Scientist: The surface our nanobody covers on the target, acyl carrier protein from Actinomycetes, is mostly helical and greasy, rich in leucine, valine and methionine. Serines and acidic residues dot it, and a short strand and proline-bearing loops lie alongside. What exactly are we comparing?

Colleague: One nanobody, edited step by step, with each variant set against the current lead. Both the structures and the binding effects are computed estimates; no experiment has tested them.

Scientist: Here are the starting sequences, numbered simply by counting along each chain.
Target: MNDSISARVRAIVGRLAKVDREIGGDDRLIEDLGLSSMALVELSVALESEFDLQPVGGDEAPADLATVADLEKLIAAAQSSATPAI
Starting nanobody: QVQLQESGGGLEQPGGSLRLSCATSGVVSSIRLVGWYRQAPGKQRELVATFFRVGFANYADFVEGRFTISRDNAKNTVYLQMNGLRPEDTAVYYCHAIEYDSRTGEITEYWGQGTQVTVSS

Predicted starting complex, target first:
Amino acid sequence: MNDSISARVRAIVGRLAKVDREIGGDDRLIEDLGLSSMALVELSVALESEFDLQPVGGDEAPADLATVADLEKLIAAAQSSATPAI
Amino acid sequence: QVQLQESGGGLEQPGGSLRLSCATSGVVSSIRLVGWYRQAPGKQRELVATFFRVGFANYADFVEGRFTISRDNAKNTVYLQMNGLRPEDTAVYYCHAIEYDSRTGEITEYWGQGTQVTVSS
């Protein structure tokens, strides 16, 4: 995992989760970090802003996100696909 | 103003399938999230799934891989494909959307009227 993506994601998650410890990749967003439905909404808004994420088109099923590491992988993939492959 | 209209609910047998639809209308360009919540009689409304406009989703643990959220941008419609239905899935299912105004920072929530899903026991 790219360390700068991981550090930025975990800073955002940490602000919303309000846990008194370090955020790990295996932490589950709801069950371990206690993020409420509203906090998950706020998380998505913050991530879109931080990483300049673009809306997707079409009927594709999105990635299932349970953990912080899942979230980091998705963002890393989105950042890679913003650069056209030659 | 955004309006949400759910459809696709109904009566099913255990193990059956339903596909819920949530059509959005009005000014939809500011919508950041669309999701599904459900409320069974006597229980609090609970998150089922959310779709982030950038192509990822979160599901409640009770979904256990049985439901899939997706979006058709041409129709401004979000779907919840529900497979492996159980009696415990019986509830009113509500579409939910979050608008973010980038000029003011204002967050606005929208709710549909709900669609009933009933799974016989």
The first variant is L33M/G55R. In the start, L33 in CDR1 packs on the target's V41, while G55 in CDR2 only grazes V56, P62 and A63. Does binding to the target drop?

Colleague: No, it is predicted to hold steady, so the start remains the current lead. The model doesn't place either new side chain reliably, so the contacts can't say why the longer, charged R55 makes no difference.

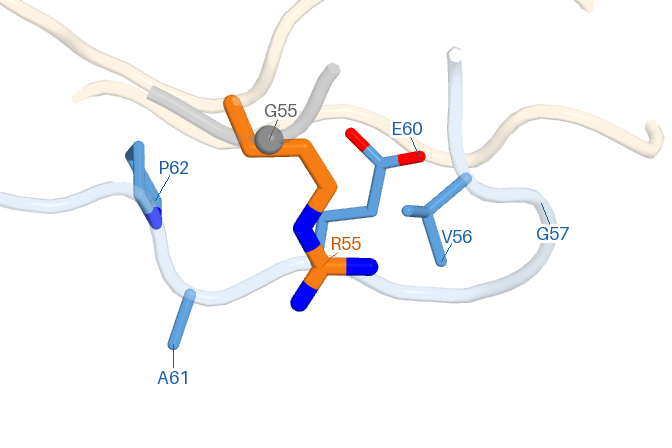
G55R in close-up, with the old side chain in gray, the new one in orange and the target's V56, G57, E60, A61 and P62 in blue. Dashes in these pictures mark polar contacts in a single prediction; the description keeps to bonds found in a majority of the models.

Scientist: Next, V54L/I107L. V54 in CDR2 rests on the target's E48, L53 and Q54; I107 in CDR3 has no lasting contact. Does this make a weaker binder?

Colleague: No, a stronger one by prediction, and it becomes the current lead. L54 now touches S44, E48 and L53, and L107 reaches M38 and E42. The binder's R32 also gains V41, though Y37 loses S37 and F56 loses L53. The added greasy contact at 107 probably helps, but the two substitutions can't be separated.

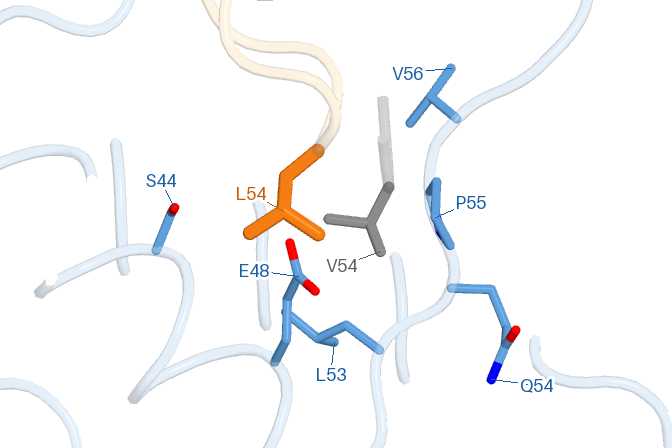
V54L beside the target's S44, E48, L53, Q54, P55 and V56.

Scientist: Then F52I/L54F, both in CDR2. F52 packs on the target's L40 and S44, L54 on S44, E48 and L53. Does the swap undermine what the current lead already does well?

Colleague: No, it is expected to keep pace, and the lead stays. I52 keeps only L40, while F54 spreads over S44, L47, E48, L53, L74 and I75, and L33 picks up S37. That is more contact with no predicted gain, which the contacts alone don't explain.

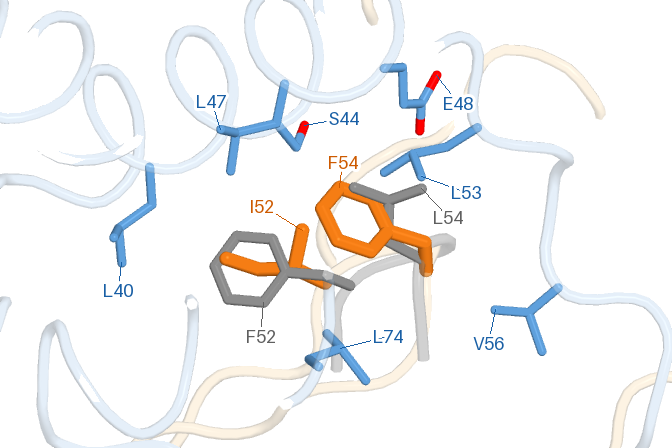
L54F and F52I near the target's L40, S44, L47, E48, L53, V56 and L74.

Scientist: Now R32K/N58V/L107F. In CDR1, R32 packs on the target's V41 and forms a salt bridge with E48. In CDR2, N58 touches I30 and its side chain hydrogen-bonds to the backbone of L65. L107 packs on M38 and E42. Does binding drop?

Colleague: No, the prediction is level, and the lead is unchanged. K32 keeps V41 but not the salt bridge, and V58 keeps I30 but not the hydrogen bond. F107 adds V41, and Y37 regains S37. Perhaps the new greasy contact offsets the lost polar ones.

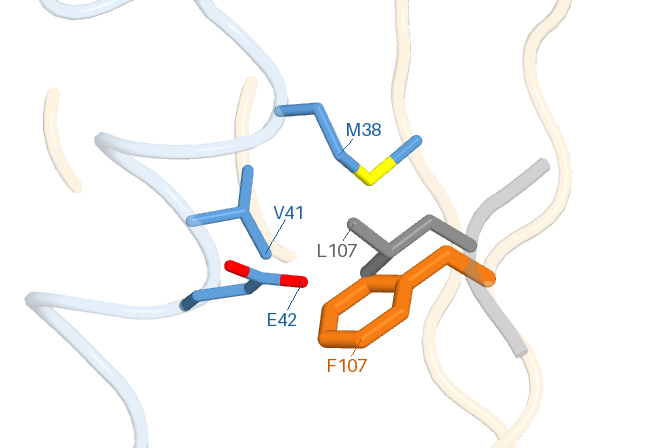
L107F against the target's M38, V41 and E42.

Scientist: Y100R comes alone. Y100, in CDR3, packs on the target's V45. Does losing the aromatic ring make this a weaker binder?

Colleague: No, predicted binding is unchanged, and the lead stays. R100 still lies against V45, and N73 in the framework gains a hydrogen bond from its backbone to the target's D59. Keeping V45 covered may be why so little changes.

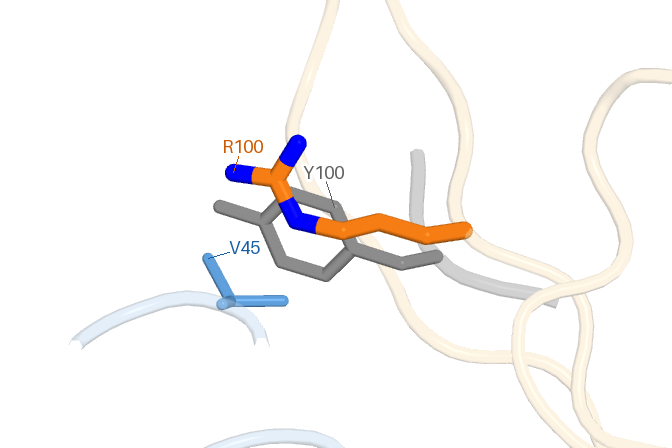
Y100R beside the target's V45.

Scientist: F52D/L54V/F56E changes three CDR2 positions. F52 packs on the target's L40 and S44, L54 on S44, E48 and L53, and F56 on A63, L65 and L74. Does this undermine the current lead's strengths?

Colleague: Yes, severely, according to the predictions, so it isn't carried forward. None of the three new side chains has a trustworthy placement. The likely problem is two acids replacing phenylalanines that sat against greasy residues, though the trial can't divide the blame.

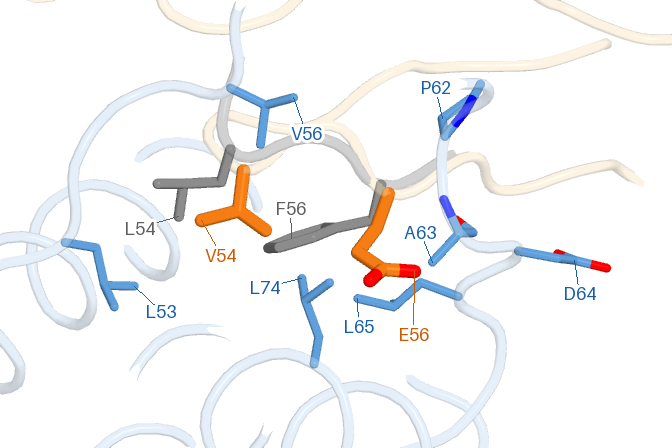
L54V and F56E, with the variant laid onto the earlier design's pose, near the target's L53, V56, P62, A63, D64, L65 and L74.

Scientist: F52L/L107I is gentler. F52 sits on the target's L40 and S44, L107 on M38 and E42. Does binding drop?

Colleague: No, it is modelled as steady, and the lead stays. L52 keeps both contacts and I107 keeps M38. L33 gains S37, and F56 gains A66 and D70. Against that, F51 and A57 lose P62, and G55 loses its backbone pairing with A63. Swapping one greasy side chain for another plausibly costs little here.

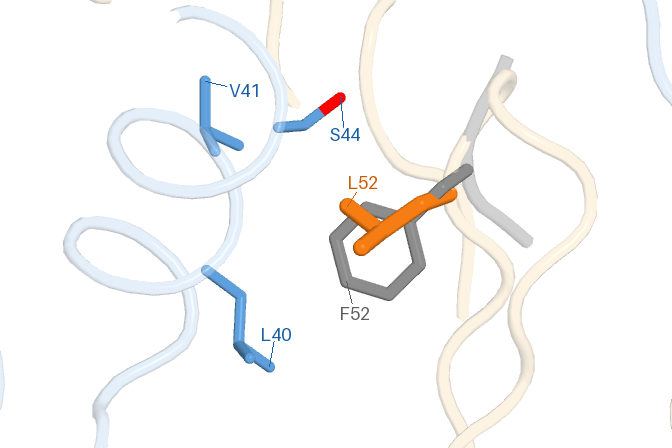
F52L near the target's L40, V41 and S44.

Scientist: What about R32Y/L54T/L107N? R32 packs on the target's V41 and bridges to E48; L54 covers S44, E48 and L53; L107 covers M38 and E42. Is this a weaker binder?

Colleague: Yes, weaker by prediction, and the lead stands. The new contacts can't be read with confidence. The variant gives up a positive charge facing E48 and turns two leucines polar, which could each hurt, but nothing here isolates one.

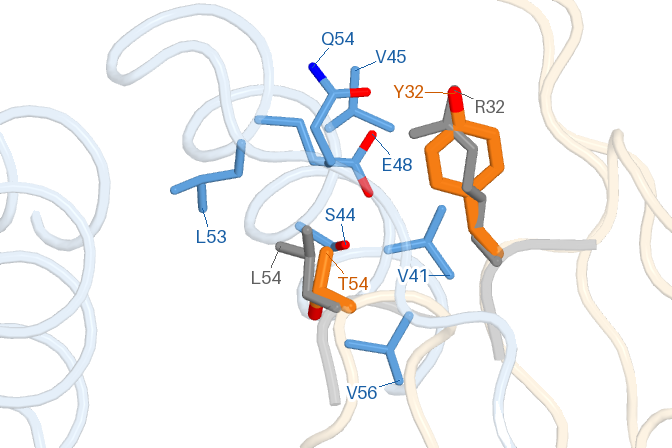
L54T and R32Y near the target's V41, S44, V45, E48, L53, Q54 and V56.

Scientist: I31L/A57T/L107I spans all three loops. I31 in CDR1 has no lasting contact. A57 in CDR2 packs on the target's P62 and pairs backbone to backbone with A63 and L65. L107 packs on M38 and E42. Does the variant undermine the lead?

Colleague: Yes, its predicted binding is worse, and it is set aside. The new positions aren't modelled confidently. L107I sat in an earlier variant that held level, so suspicion leans toward the other two substitutions, without proof.

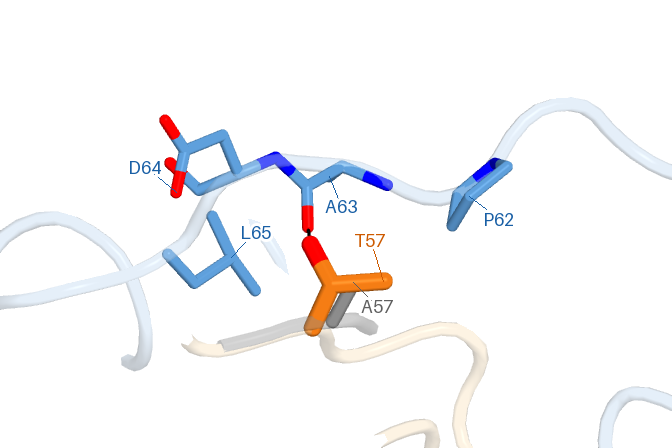
A57T beside the target's P62, A63, D64 and L65.

Scientist: Consider L54S/G55A/Y100W. L54 packs on the target's S44, E48 and L53, G55 pairs its backbone with A63, and Y100 packs on V45. Does binding drop?

Colleague: No, it is predicted to stay level, and the lead remains. S54 merely brushes V56 and I86, while A55 keeps the pairing and W100 keeps V45. R53 loses its salt bridge with E48 and its backbone pairing with V56, and R71 loses a hydrogen bond to V56's backbone. L33 and Y37 gain S37, and F52 gains V41. Those losses look costly, so the contacts don't really account for the level result.

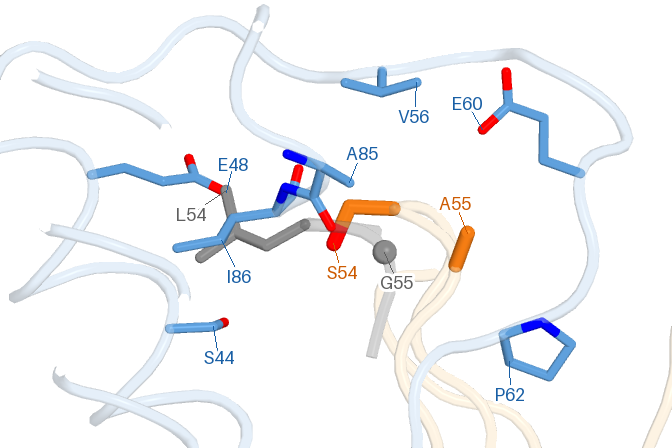
L54S and G55A near the target's S44, E48, V56, E60, P62, A85 and I86.

Scientist: N58L stands alone. N58 packs on the target's I30 and hydrogen-bonds through its side chain to L65's backbone. Does trading that bond for a greasy side chain make a weaker binder?

Colleague: No, a stronger one in the predictions, and it becomes the current lead. L58 packs on I30, L40 and L65, although Y59 loses D64. Greasy contact seems to repay the lost hydrogen bond, and with a single substitution the credit is clear.

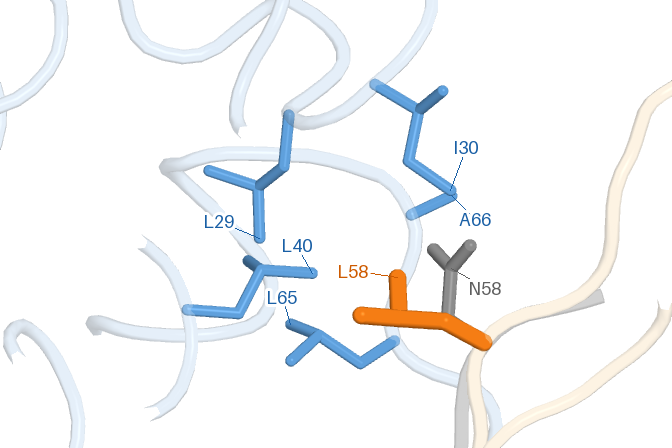
N58L among the target's L29, I30, L40, L65 and A66.

Scientist: F52Y/A57P/L58I follows. F52 packs on the target's L40 and S44. A57 packs on P62 and pairs with the backbone of A63 and L65. L58 packs on I30, L40 and L65. Does this undermine the lead?

Colleague: Yes, and by a wide predicted margin, so the lead stays. Y52 hydrogen-bonds to S44 but leaves L40, P57 loses the pairing, and I58 loses L65. F51 leaves P62, and R53 loses both its salt bridge with E48 and its pairing with V56. L33's gain of S37 is small comfort. Proline is poorly suited to backbone pairing, a likely contributor among three changes.

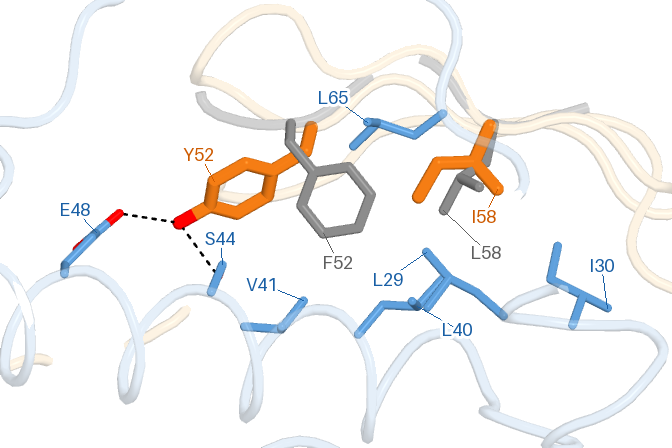
L58I and F52Y near the target's L29, I30, L40, V41, S44, E48 and L65.

Scientist: Now A57I by itself, at that same spot against P62, A63 and L65. Does binding drop?

Colleague: Yes, it is predicted to drop, and the lead is kept. I57 only skims P62 and L65, and the backbone pairing is gone. The bulkier side chain probably doesn't fit easily beside its present neighbors.

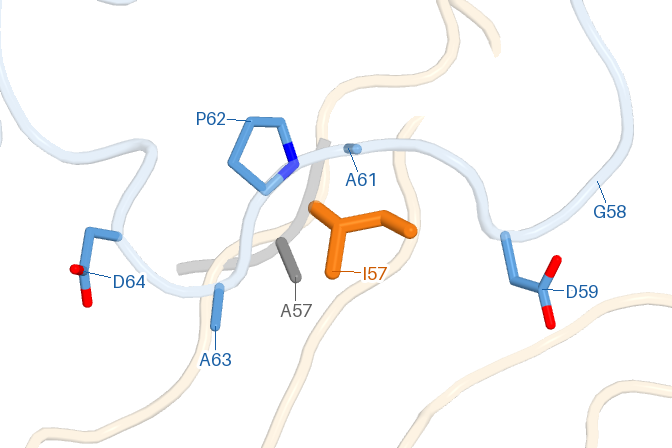
A57I near the target's G58, D59, A61, P62, A63 and D64.

Scientist: F52V/L54V/A57I includes that substitution again. F52 packs on the target's L40 and S44, L54 on E48 and L53, and A57 has its P62 contact and backbone pairing. Is this a weaker binder?

Colleague: No, it is predicted to be stronger, and it becomes the current lead. I57 now packs on P62 and keeps the pairing with A63 and L65. V52 holds L40, and V54 touches S44 and E48. R32 and H96 gain hydrogen bonds to S44 and S37, and L33 gains S37, while L58 loses L65. Perhaps the smaller valines make room for I57, which fared poorly alone.

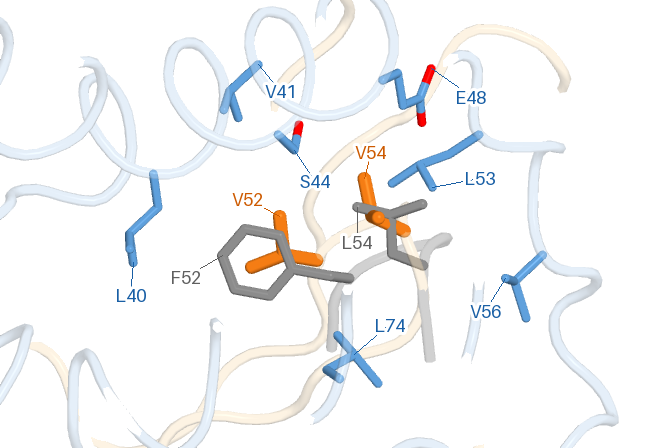
L54V and F52V near the target's L40, V41, S44, E48, L53, V56 and L74.

Scientist: R32Q/L33H/L58A touches CDR1 and CDR2. R32 packs on the target's V41 and V45, hydrogen-bonds to S44 and bridges to E48. L33 packs on S37 and V41, L58 on L29, I30 and L40. Does this undermine the lead?

Colleague: Yes, badly, by prediction, and the lead stands. Q32 makes no lasting contact, H33 keeps only V41, and A58 scarcely meets I30 and L40. Lost charge and lost greasy bulk both fit the result, but their shares are unknown.

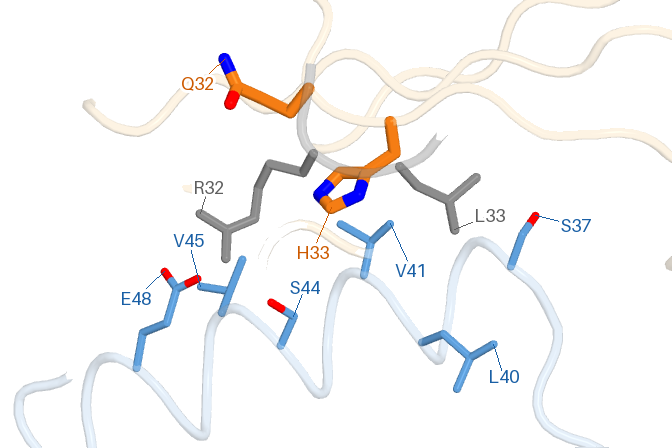
R32Q and L33H near the target's S37, L40, V41, S44, V45 and E48.

Scientist: R53E/V54L/Y100Q reverses a charge. R53 bridges to the target's E48 and packs on P55, V54 touches S44 and E48, and Y100 packs on V45. Does binding drop?

Colleague: No, it is predicted to climb, and this becomes the current lead. E53 keeps P55 without the salt bridge, and Q100 hardly meets V45. L54 reaches S44, L47, E48 and L74, and L58 regains L65. R32 loses V45, V52 loses L40 and L107 loses E42. Leucine's wider greasy contact may drive the gain, though the three substitutions arrive together.

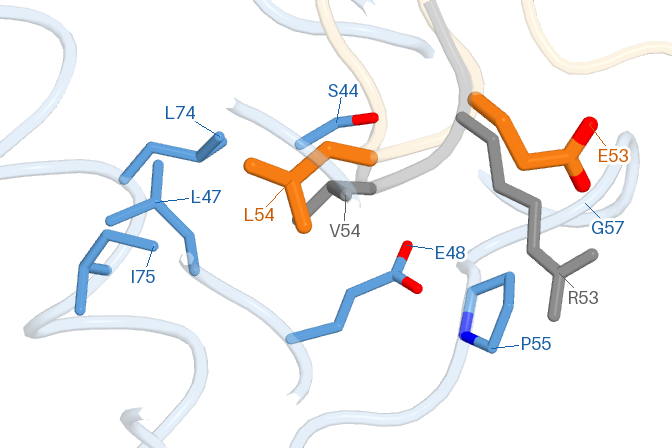
V54L and R53E near the target's S44, L47, E48, P55, G57, L74 and I75.

Scientist: V52Y/L58W brings in two aromatics. V52 lightly touches the target's L40 and S44, while L58 packs on L29, I30, L40 and L65. Does this make a weaker binder?

Colleague: Yes, far weaker in the predictions, and the lead stays. Y52 packs on L40 and L65, and W58 packs on I30 and E31 and hydrogen-bonds to E31, but loses the other leucines. E53 gains S44. Elsewhere, Y37 loses its hydrogen bond to S37's backbone, the binder's own L47 loses I30, and F51 loses P62. The aromatics may simply be too bulky here.

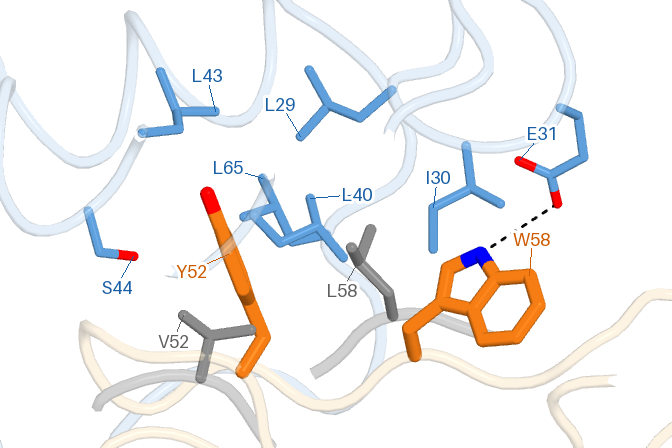
L58W and V52Y near the target's L29, I30, E31, L40, L43, S44 and L65.

Scientist: And F56R/I57W/L58M? F56 packs on the target's L65, L71 and L74, I57 packs on P62 and pairs with A63 and L65, and L58 covers L29, I30, L40 and L65. Does it undermine the lead?

Colleague: Yes, heavily, by prediction, so it isn't adopted. R56 touches P62, A63, L65 and L74, and W57 packs on A61 and P62 but pairs only with L65. M58 matches L58's contacts. R32 loses its hydrogen bond to S44, F51 loses P62, and E53 loses P55. A charge among leucines is a plausible culprit, but not an isolated one.

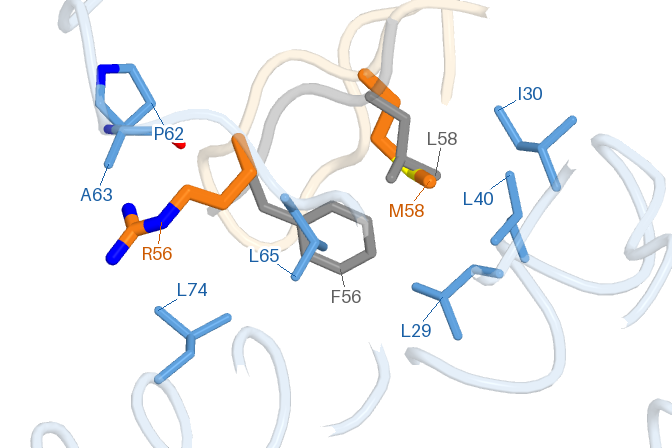
L58M and F56R near the target's L29, I30, L40, P62, A63, L65 and L74.

Scientist: So which design comes out on top?

Colleague: The R53E/V54L/Y100Q variant, which also carries N58L, F52V, A57I and I107L from earlier steps. It is predicted to bind far better than the start.
Final nanobody: QVQLQESGGGLEQPGGSLRLSCATSGVVSSIRLVGWYRQAPGKQRELVATFVELGFILYADFVEGRFTISRDNAKNTVYLQMNGLRPEDTAVYYCHAIEQDSRTGELTEYWGQGTQVTVSS

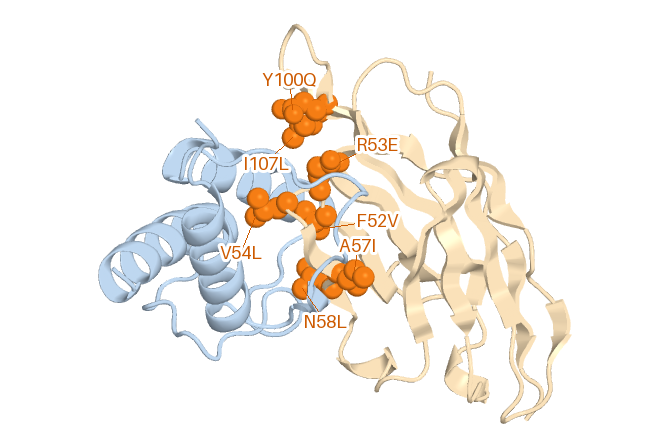
The whole final complex, with the target in pale blue, the binder in pale orange and the side chains that differ from the start as orange spheres.

Scientist: What does this target want from a binder, then?

Colleague: Chiefly, the predictions favor greasy side chains of the right size. Position 58 has the clearest case: leucine beats asparagine on its own, filling the patch formed by the target's L29, I30, L40 and L65. Alanine, isoleucine and tryptophan there all appear in losing combinations. Position 56 favors phenylalanine against L65, L71 and L74; both variants that put a charge there fall far behind.

Scientist: And the rest of CDR2?

Colleague: Position 52 accepts valine, leucine or isoleucine, while aspartate and tyrosine occur only in losing company. Position 54 is forgiving, with leucine in the final design. Position 57 must keep its backbone pairing with A63 and L65, and isoleucine helps only alongside other changes; proline, threonine and tryptophan are best avoided. Position 53 tolerates glutamate, so its salt bridge looks dispensable.

Scientist: What about the other loops?

Colleague: Keep R32, whose charge faces the target's E48. Lysine holds level in one combination, but tyrosine and glutamine sit in losing ones. Keep L33 on S37 and V41, since histidine appears in a poor variant. At 107, a greasy residue suits M38, whereas asparagine is a risk. Position 100 is permissive. Where substitutions came together, treat these as leanings rather than rules.